Mutations in a minibinder against a metanogen output domain-containing protein

The target was a metanogen output domain-containing protein from Bacteria.

Target sequence: MSVATWVKELLKGLDSQVDENAKKTIMAACGEKCPFTHLTDSRLMEIRNKSESEREFLANLCNEWRLRNEKGQHFVVFDQCYCPLVNEDLKGASKTLCYCTEGNLKHKFRLALGREVEVETQKTILRGHDECRFLIKVGNV

Starting binder sequence: GKHLTEEQADKLFERFMKANKRMKKYYKKPDNIEGLIEDIKIFAFLIIIARKIRKLLKDSPDLNKLIKIIEDDYKDRKKKVIKRYKKAKN

Every structure and binding outcome reported here was computed from modeled complexes of target and binder, and none was measured.

Trial 1. The mutation was I to F at position 42, on helix 2 of the binder. I42 lay against V3, A4, F36 and L85 of the target. Applied to this binder, the mutation was predicted to yield a binder equivalent to the best design so far, which therefore stayed unchanged. F42 kept all four contacts and added V7 and P84. Both side chains are nonpolar, which probably suited this greasy patch equally well.

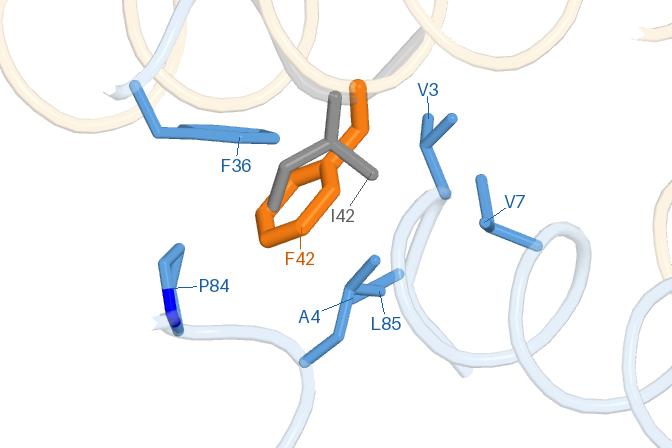
Close-up of I42F, with the old side chain in gray, the new one in orange and target residues V3, A4, V7, F36, P84 and L85 in blue. Each close-up shows one of several predicted models, with close polar atoms joined by dashes; the discussion ignores those that don't recur across predictions.

Trial 2. Two mutations on helix 2 were made together, I to L at position 49 and K to E at position 52. I49 touched target residues L10, M27 and C30, and K52 touched A29. Within the binding region, the pair was predicted to favor binding to the target, and it was carried forward. L49 kept L10 and C30 but lost M27, while E52 kept A29 and added I26. These small shifts did not clearly explain the gain, and the two mutations were not separated.

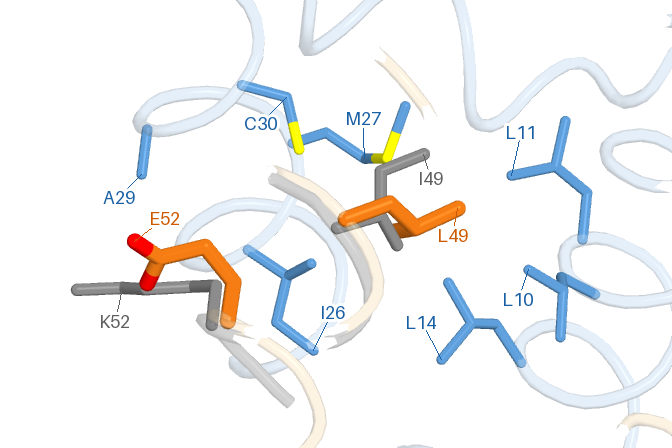
Close-up of I49L and K52E, with target residues L10, L11, L14, I26, M27, A29 and C30.

Trial 3. The mutations were M to S at position 23, on helix 1, and K to F at position 41, on helix 2. M23 lay against V3 and W6 of the target, and K41 against P35 and F36. Relative to the best design so far, the pair was predicted to make the binder a far poorer one, and it was dropped. S23 formed a hydrogen bond to W6 but lost V3, whereas F41 kept both of its contacts. The smaller, polar serine probably offered less nonpolar contact, although the pair was tested only together.

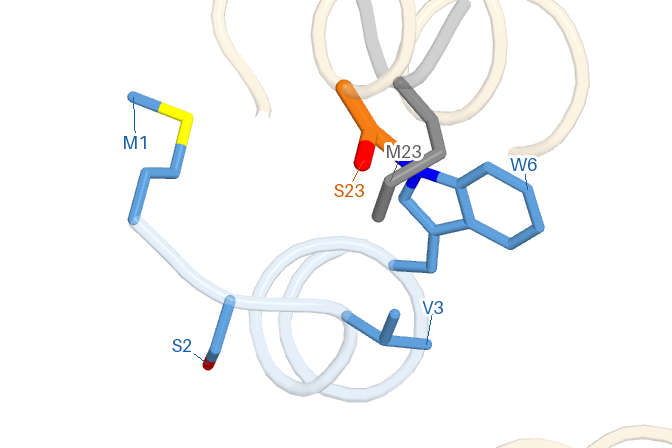
Close-up of M23S, with target residues M1, S2, V3 and W6.

Trial 4. The mutations were K to R at position 11, on helix 1, and D to I at position 39, on helix 2. K11 lay against target Q17, and D39 only grazed V3. Predicted affinity for the target following the two mutations, with the best design so far as reference, decreased greatly, and the earlier design was retained. Neither new side chain could be placed reliably, so the contacts did not explain the loss.

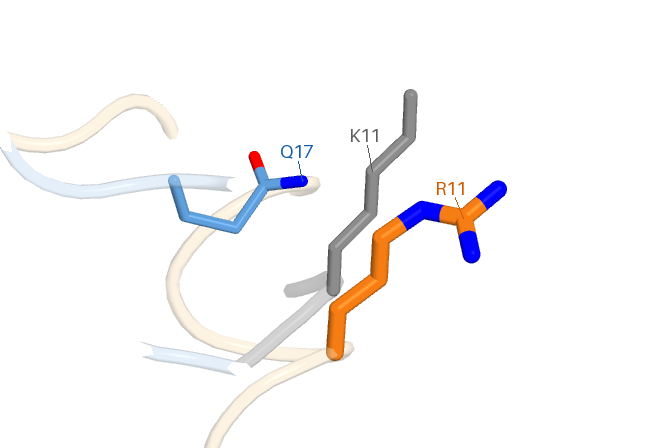
Close-up of K11R, laid onto the pose of the earlier design, with target residue Q17.

Trial 5. The mutation was F to Y at position 16, on helix 1, where F16 lay against target L10. The F16Y variant was predicted to be no different from the best design so far in binding, and it was not adopted. Y16 met W6 instead of L10. Both residues are aromatic and similar in size, which may be why the exchange was tolerated.

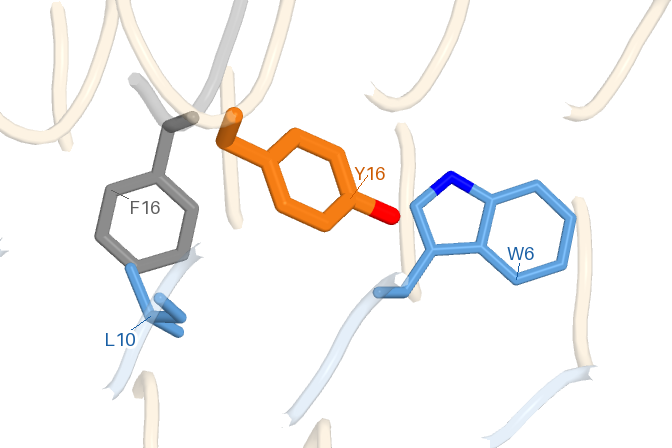
Close-up of F16Y, with target residues W6 and L10.

Trial 6. The mutations were L to R at position 56, on helix 2, and L to Y at position 66, on helix 3. L56 touched V18 and I26 of the target, and L66 was at the fringe of W6. Summary for the pair: a neutral change by prediction, with the best design so far kept. R56 held I26 but not V18, and Y66 had no lasting target contact. The interface apparently depended little on either original side chain.

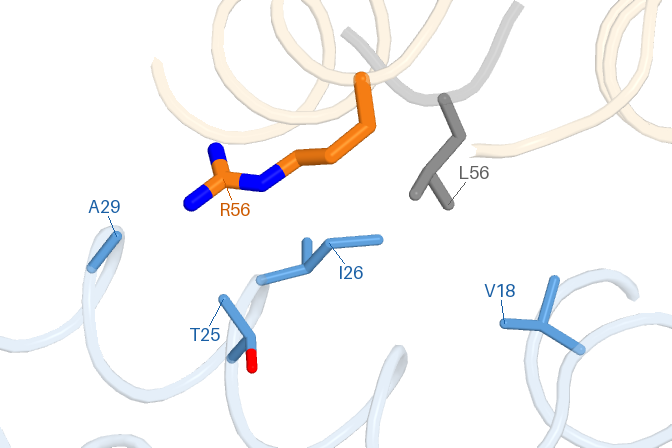
Close-up of L56R, with target residues V18, T25, I26 and A29.

Trial 7. Four mutations were combined: Q to K at position 8 (helix 1), I to E at 42 and L to Y at 56 (both helix 2), and K to D at 80 (helix 3). Q8 hydrogen-bonded to the backbone of target Q17, I42 touched V3, A4, F36 and L85, L56 touched V18 and I26, and K80 touched nothing on the target. Applied to this binder, the set was predicted to yield a binder equivalent to the best design so far, which stood. K8 still touched Q17 without the hydrogen bond, Y56 reached A22, T25 and I26, and D80 remained free of the target. E42 lost L85 but hydrogen-bonded to the backbone of A4, which may have offset the cost of a charge beside nonpolar residues.

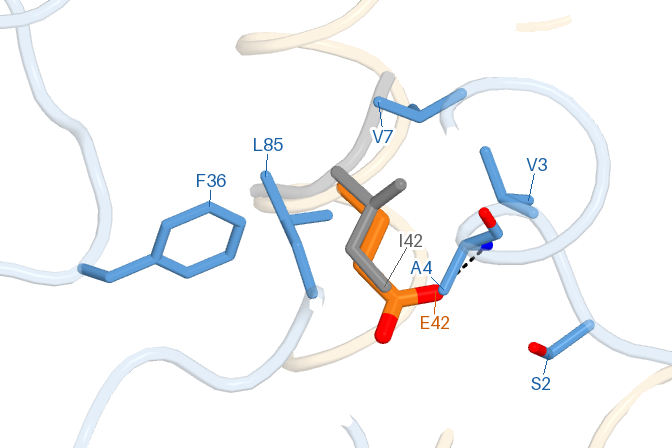
Close-up of I42E, with target residues S2, V3, A4, V7, F36 and L85.

Trial 8. Four mutations were combined: Q to E at position 8, R to E at 15 and R to E at 22, all on helix 1, and P to K at 61, on helix 3. Q8 hydrogen-bonded to the backbone of target Q17, R15 formed a salt bridge with E9, R22 touched M1, and P61 touched nothing on the target. Within the binding region, the set was predicted to disfavor binding strongly, and it was rejected. E15 now sat near E9 with the same charge, a likely source of repulsion. E8 kept contact with Q17, E22 nearly lost M1, and K61 made no contact. This set alone could not assign the blame.

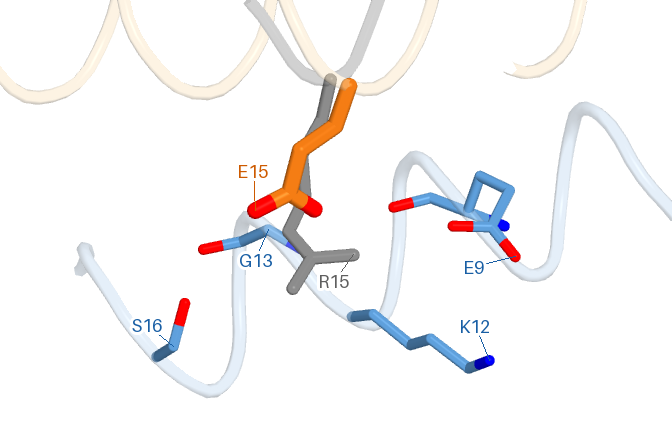
Close-up of R15E, with target residues E9, K12, G13 and S16.

Trial 9. The mutation was F to Y at position 13, on helix 1, where F13 made no steady contact with the target. Relative to the best design so far, F13Y was predicted to make the binder a better one, and it was carried forward. Y13 did not touch the target either, so the contacts left the gain unexplained.

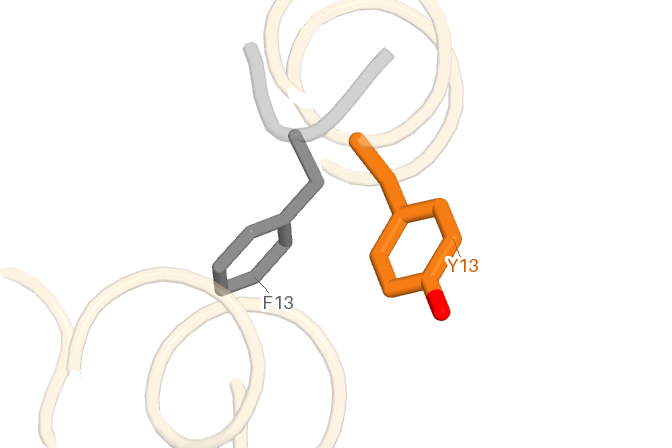
Close-up of F13Y, where no target residue is close enough to be drawn.

Trial 10. The mutation was R to E at position 15, this time alone. In the current model, R15 lay against K12 and G13 of the target. Predicted affinity for the target following R15E, with the best design so far as reference, decreased greatly, and the mutation was discarded. E15 kept G13 but lost K12. A negative charge probably suited this site poorly because target E9 is close by.

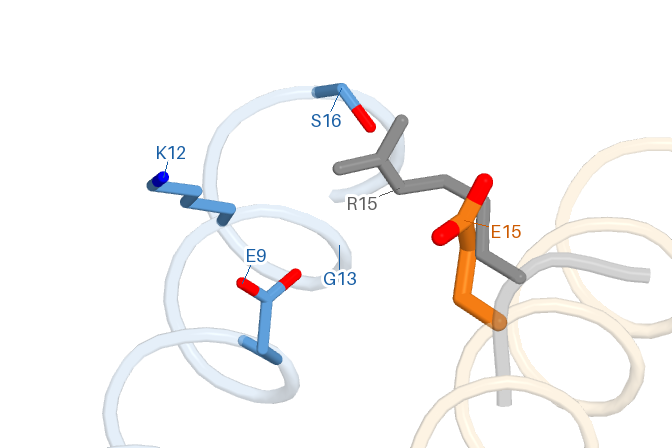
Close-up of R15E, with target residues E9, K12, G13 and S16.

Trial 11. The mutation was F to K at position 45, on helix 2. F45 lay among C30, P35, F36, L85 and C100 of the target. The F45K variant was predicted to be a far weaker binder than the best design so far, which was left as it was. K45 had no dependable placement. A charged lysine was probably a poor substitute for an aromatic ring in such nonpolar surroundings.

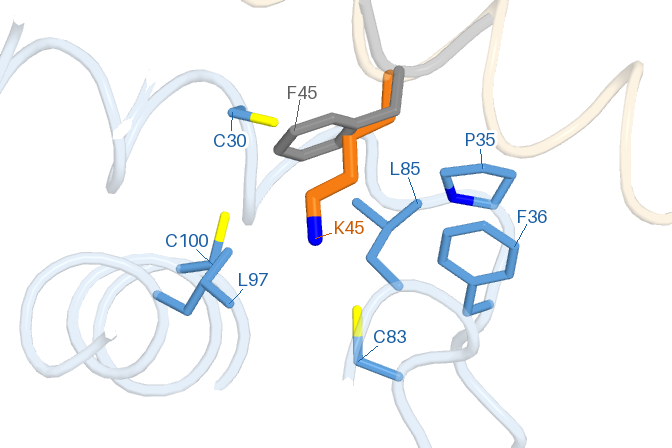
Close-up of F45K, with target residues C30, P35, F36, C83, L85, L97 and C100.

Trial 12. Four mutations on helix 3 were combined: L to I at position 66, I to E at 69, D to R at 73 and R to E at 84. None of the original residues made steady contact with the target. Summary for the set: an improvement by prediction, and it was carried forward. I66 only brushed W6, and the other three still had no target contact. Elsewhere, binder R22 regained a salt bridge with target E9, but the contacts did not show which mutation mattered, or why.

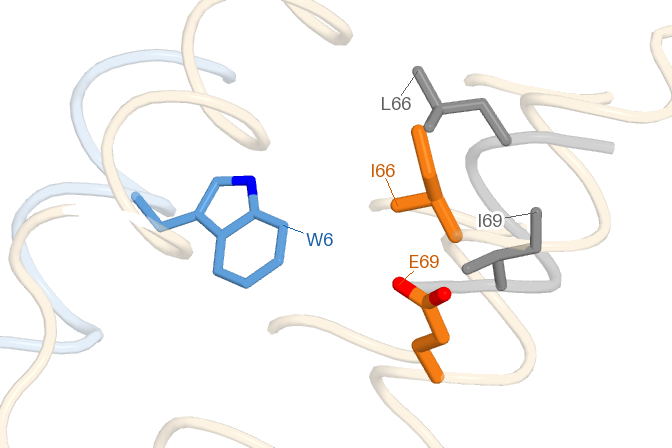
Close-up of L66I and I69E, with the old binder laid onto the new pose and target residue W6.

Trial 13. The mutations were A to K at position 19, on helix 1, and D to V at position 39, on helix 2. A19 sat at the margin of W6, E9 and L10 of the target, and D39 at that of V3. Applied to this binder, the pair was predicted to yield a much looser binder, and it was not kept. Neither K19 nor V39 could be placed with confidence, so the contacts gave no explanation.

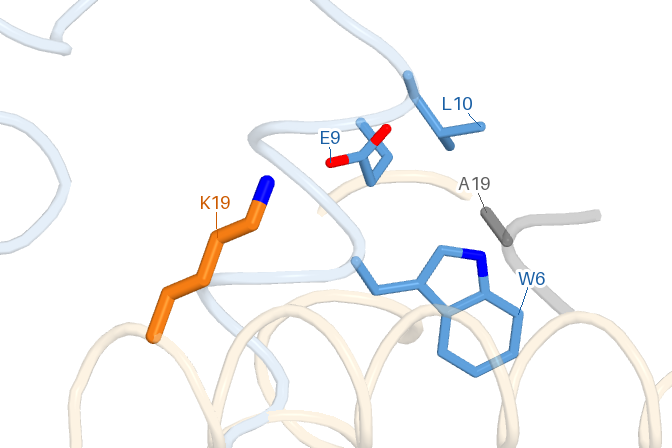
Close-up of A19K, laid onto the pose of the earlier design, with target residues W6, E9 and L10.

Trial 14. The mutation was again R to E at position 15, now in the design carried forward from trial 12. R15 touched E9, K12 and G13 of the target and formed a salt bridge with E9. Within the binding region, R15E was predicted to disfavor binding strongly, and the best design so far was unchanged. E15 retained only G13. Loss of the salt bridge, with a negative charge placed near E9, probably contributed.

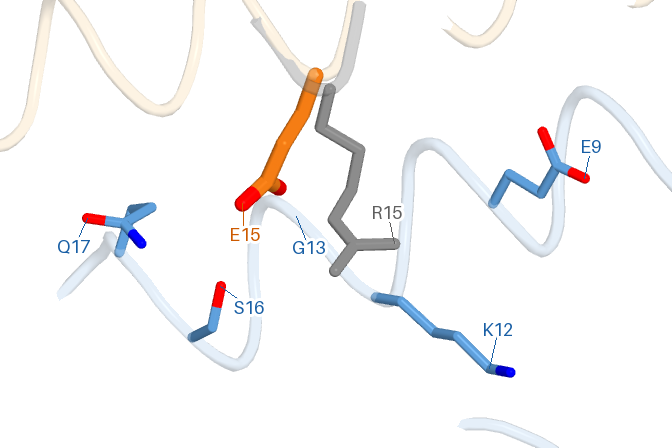
Close-up of R15E, with target residues E9, K12, G13, S16 and Q17.

Trial 15. Four mutations were combined: L to D at position 12 and R to A at 22 (helix 1), E to R at 52 (helix 2), and I to F at 70 (helix 3). L12 touched target G13, R22 touched M1 and formed a salt bridge with E9, E52 touched I26 and A29, and I70 touched W6. Relative to the best design so far, the set was predicted to make the binder a far poorer one, and it was abandoned. None of the new side chains had a trustworthy position. Alanine cannot form the salt bridge of R22, but the share of each mutation in the loss remained unknown.

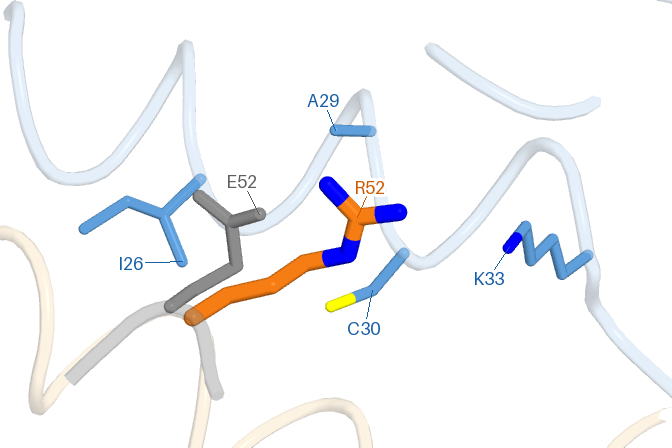
Close-up of E52R, with target residues I26, A29, C30 and K33.

Trial 16. Four mutations were combined: L to V at position 4 (loop), A to Y at 19 and M to L at 23 (helix 1), and E to W at 38 (helix 2). L4 touched target V18, A19 skirted W6, E9 and L10, M23 touched M1, S2, V3 and W6, and E38 sat near the like-charged E88. Predicted affinity for the target following the set, with the best design so far as reference, decreased, and the set was not adopted. V4 kept V18, Y19 touched M1, W6 and E9 and hydrogen-bonded to E9, L23 kept only V3 and W6, and W38 met F36 and P84. Binder R22 lost its salt bridge with E9, which may have outweighed the new contacts.

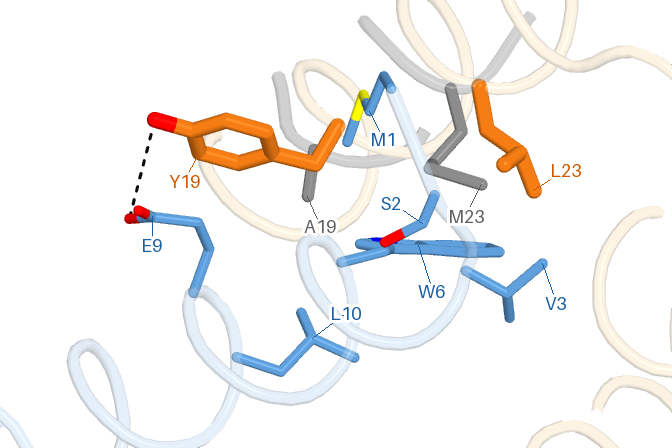
Close-up of M23L and A19Y, with target residues M1, S2, V3, W6, E9 and L10.

The best design overall was the one from trial 12, predicted to bind far better than the starting binder. It carried I49L, K52E, F13Y, L66I, I69E, D73R and R84E.

Final binder sequence: GKHLTEEQADKLYERFMKANKRMKKYYKKPDNIEGLIEDIKIFAFLIILAREIRKLLKDSPDLNKIIKEIEDRYKDRKKKVIKEYKKAKN

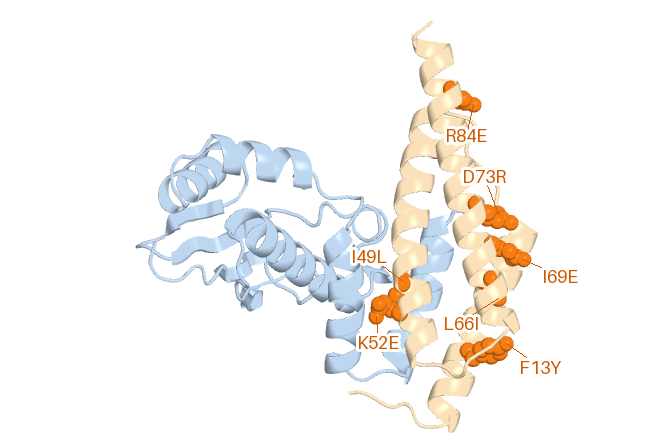
The whole final complex, with the target in pale blue, the binder in pale orange and the side chains that differ from the start as orange spheres.

The predictions favored a binder that pairs a nonpolar helix 2 with a positively charged edge on helix 1. The clearest requirement was arginine at position 15, beside target E9 and K12: glutamate there was predicted to be far worse in both trials that tested it alone. Position 45 favored phenylalanine among C30, P35, F36, L85 and C100, and lysine should be avoided there. Position 16 accepted either phenylalanine or tyrosine near W6 and L10. Position 42 was permissive, since phenylalanine alone and glutamate within a set were both neutral, and position 56 likewise tolerated arginine and tyrosine within sets.

Other lessons were less certain because mutations came together. Leucine at 49 with glutamate at 52 was favored as a pair. Methionine at 23, alanine at 19, aspartate at 39 and arginine at 22 were best left alone, as every set that changed them was predicted to be worse, though none was tested singly. Tyrosine at 13 and the helix 3 set at 66, 69, 73 and 84 were favored with little or no target contact, so positions away from the interface also deserve testing.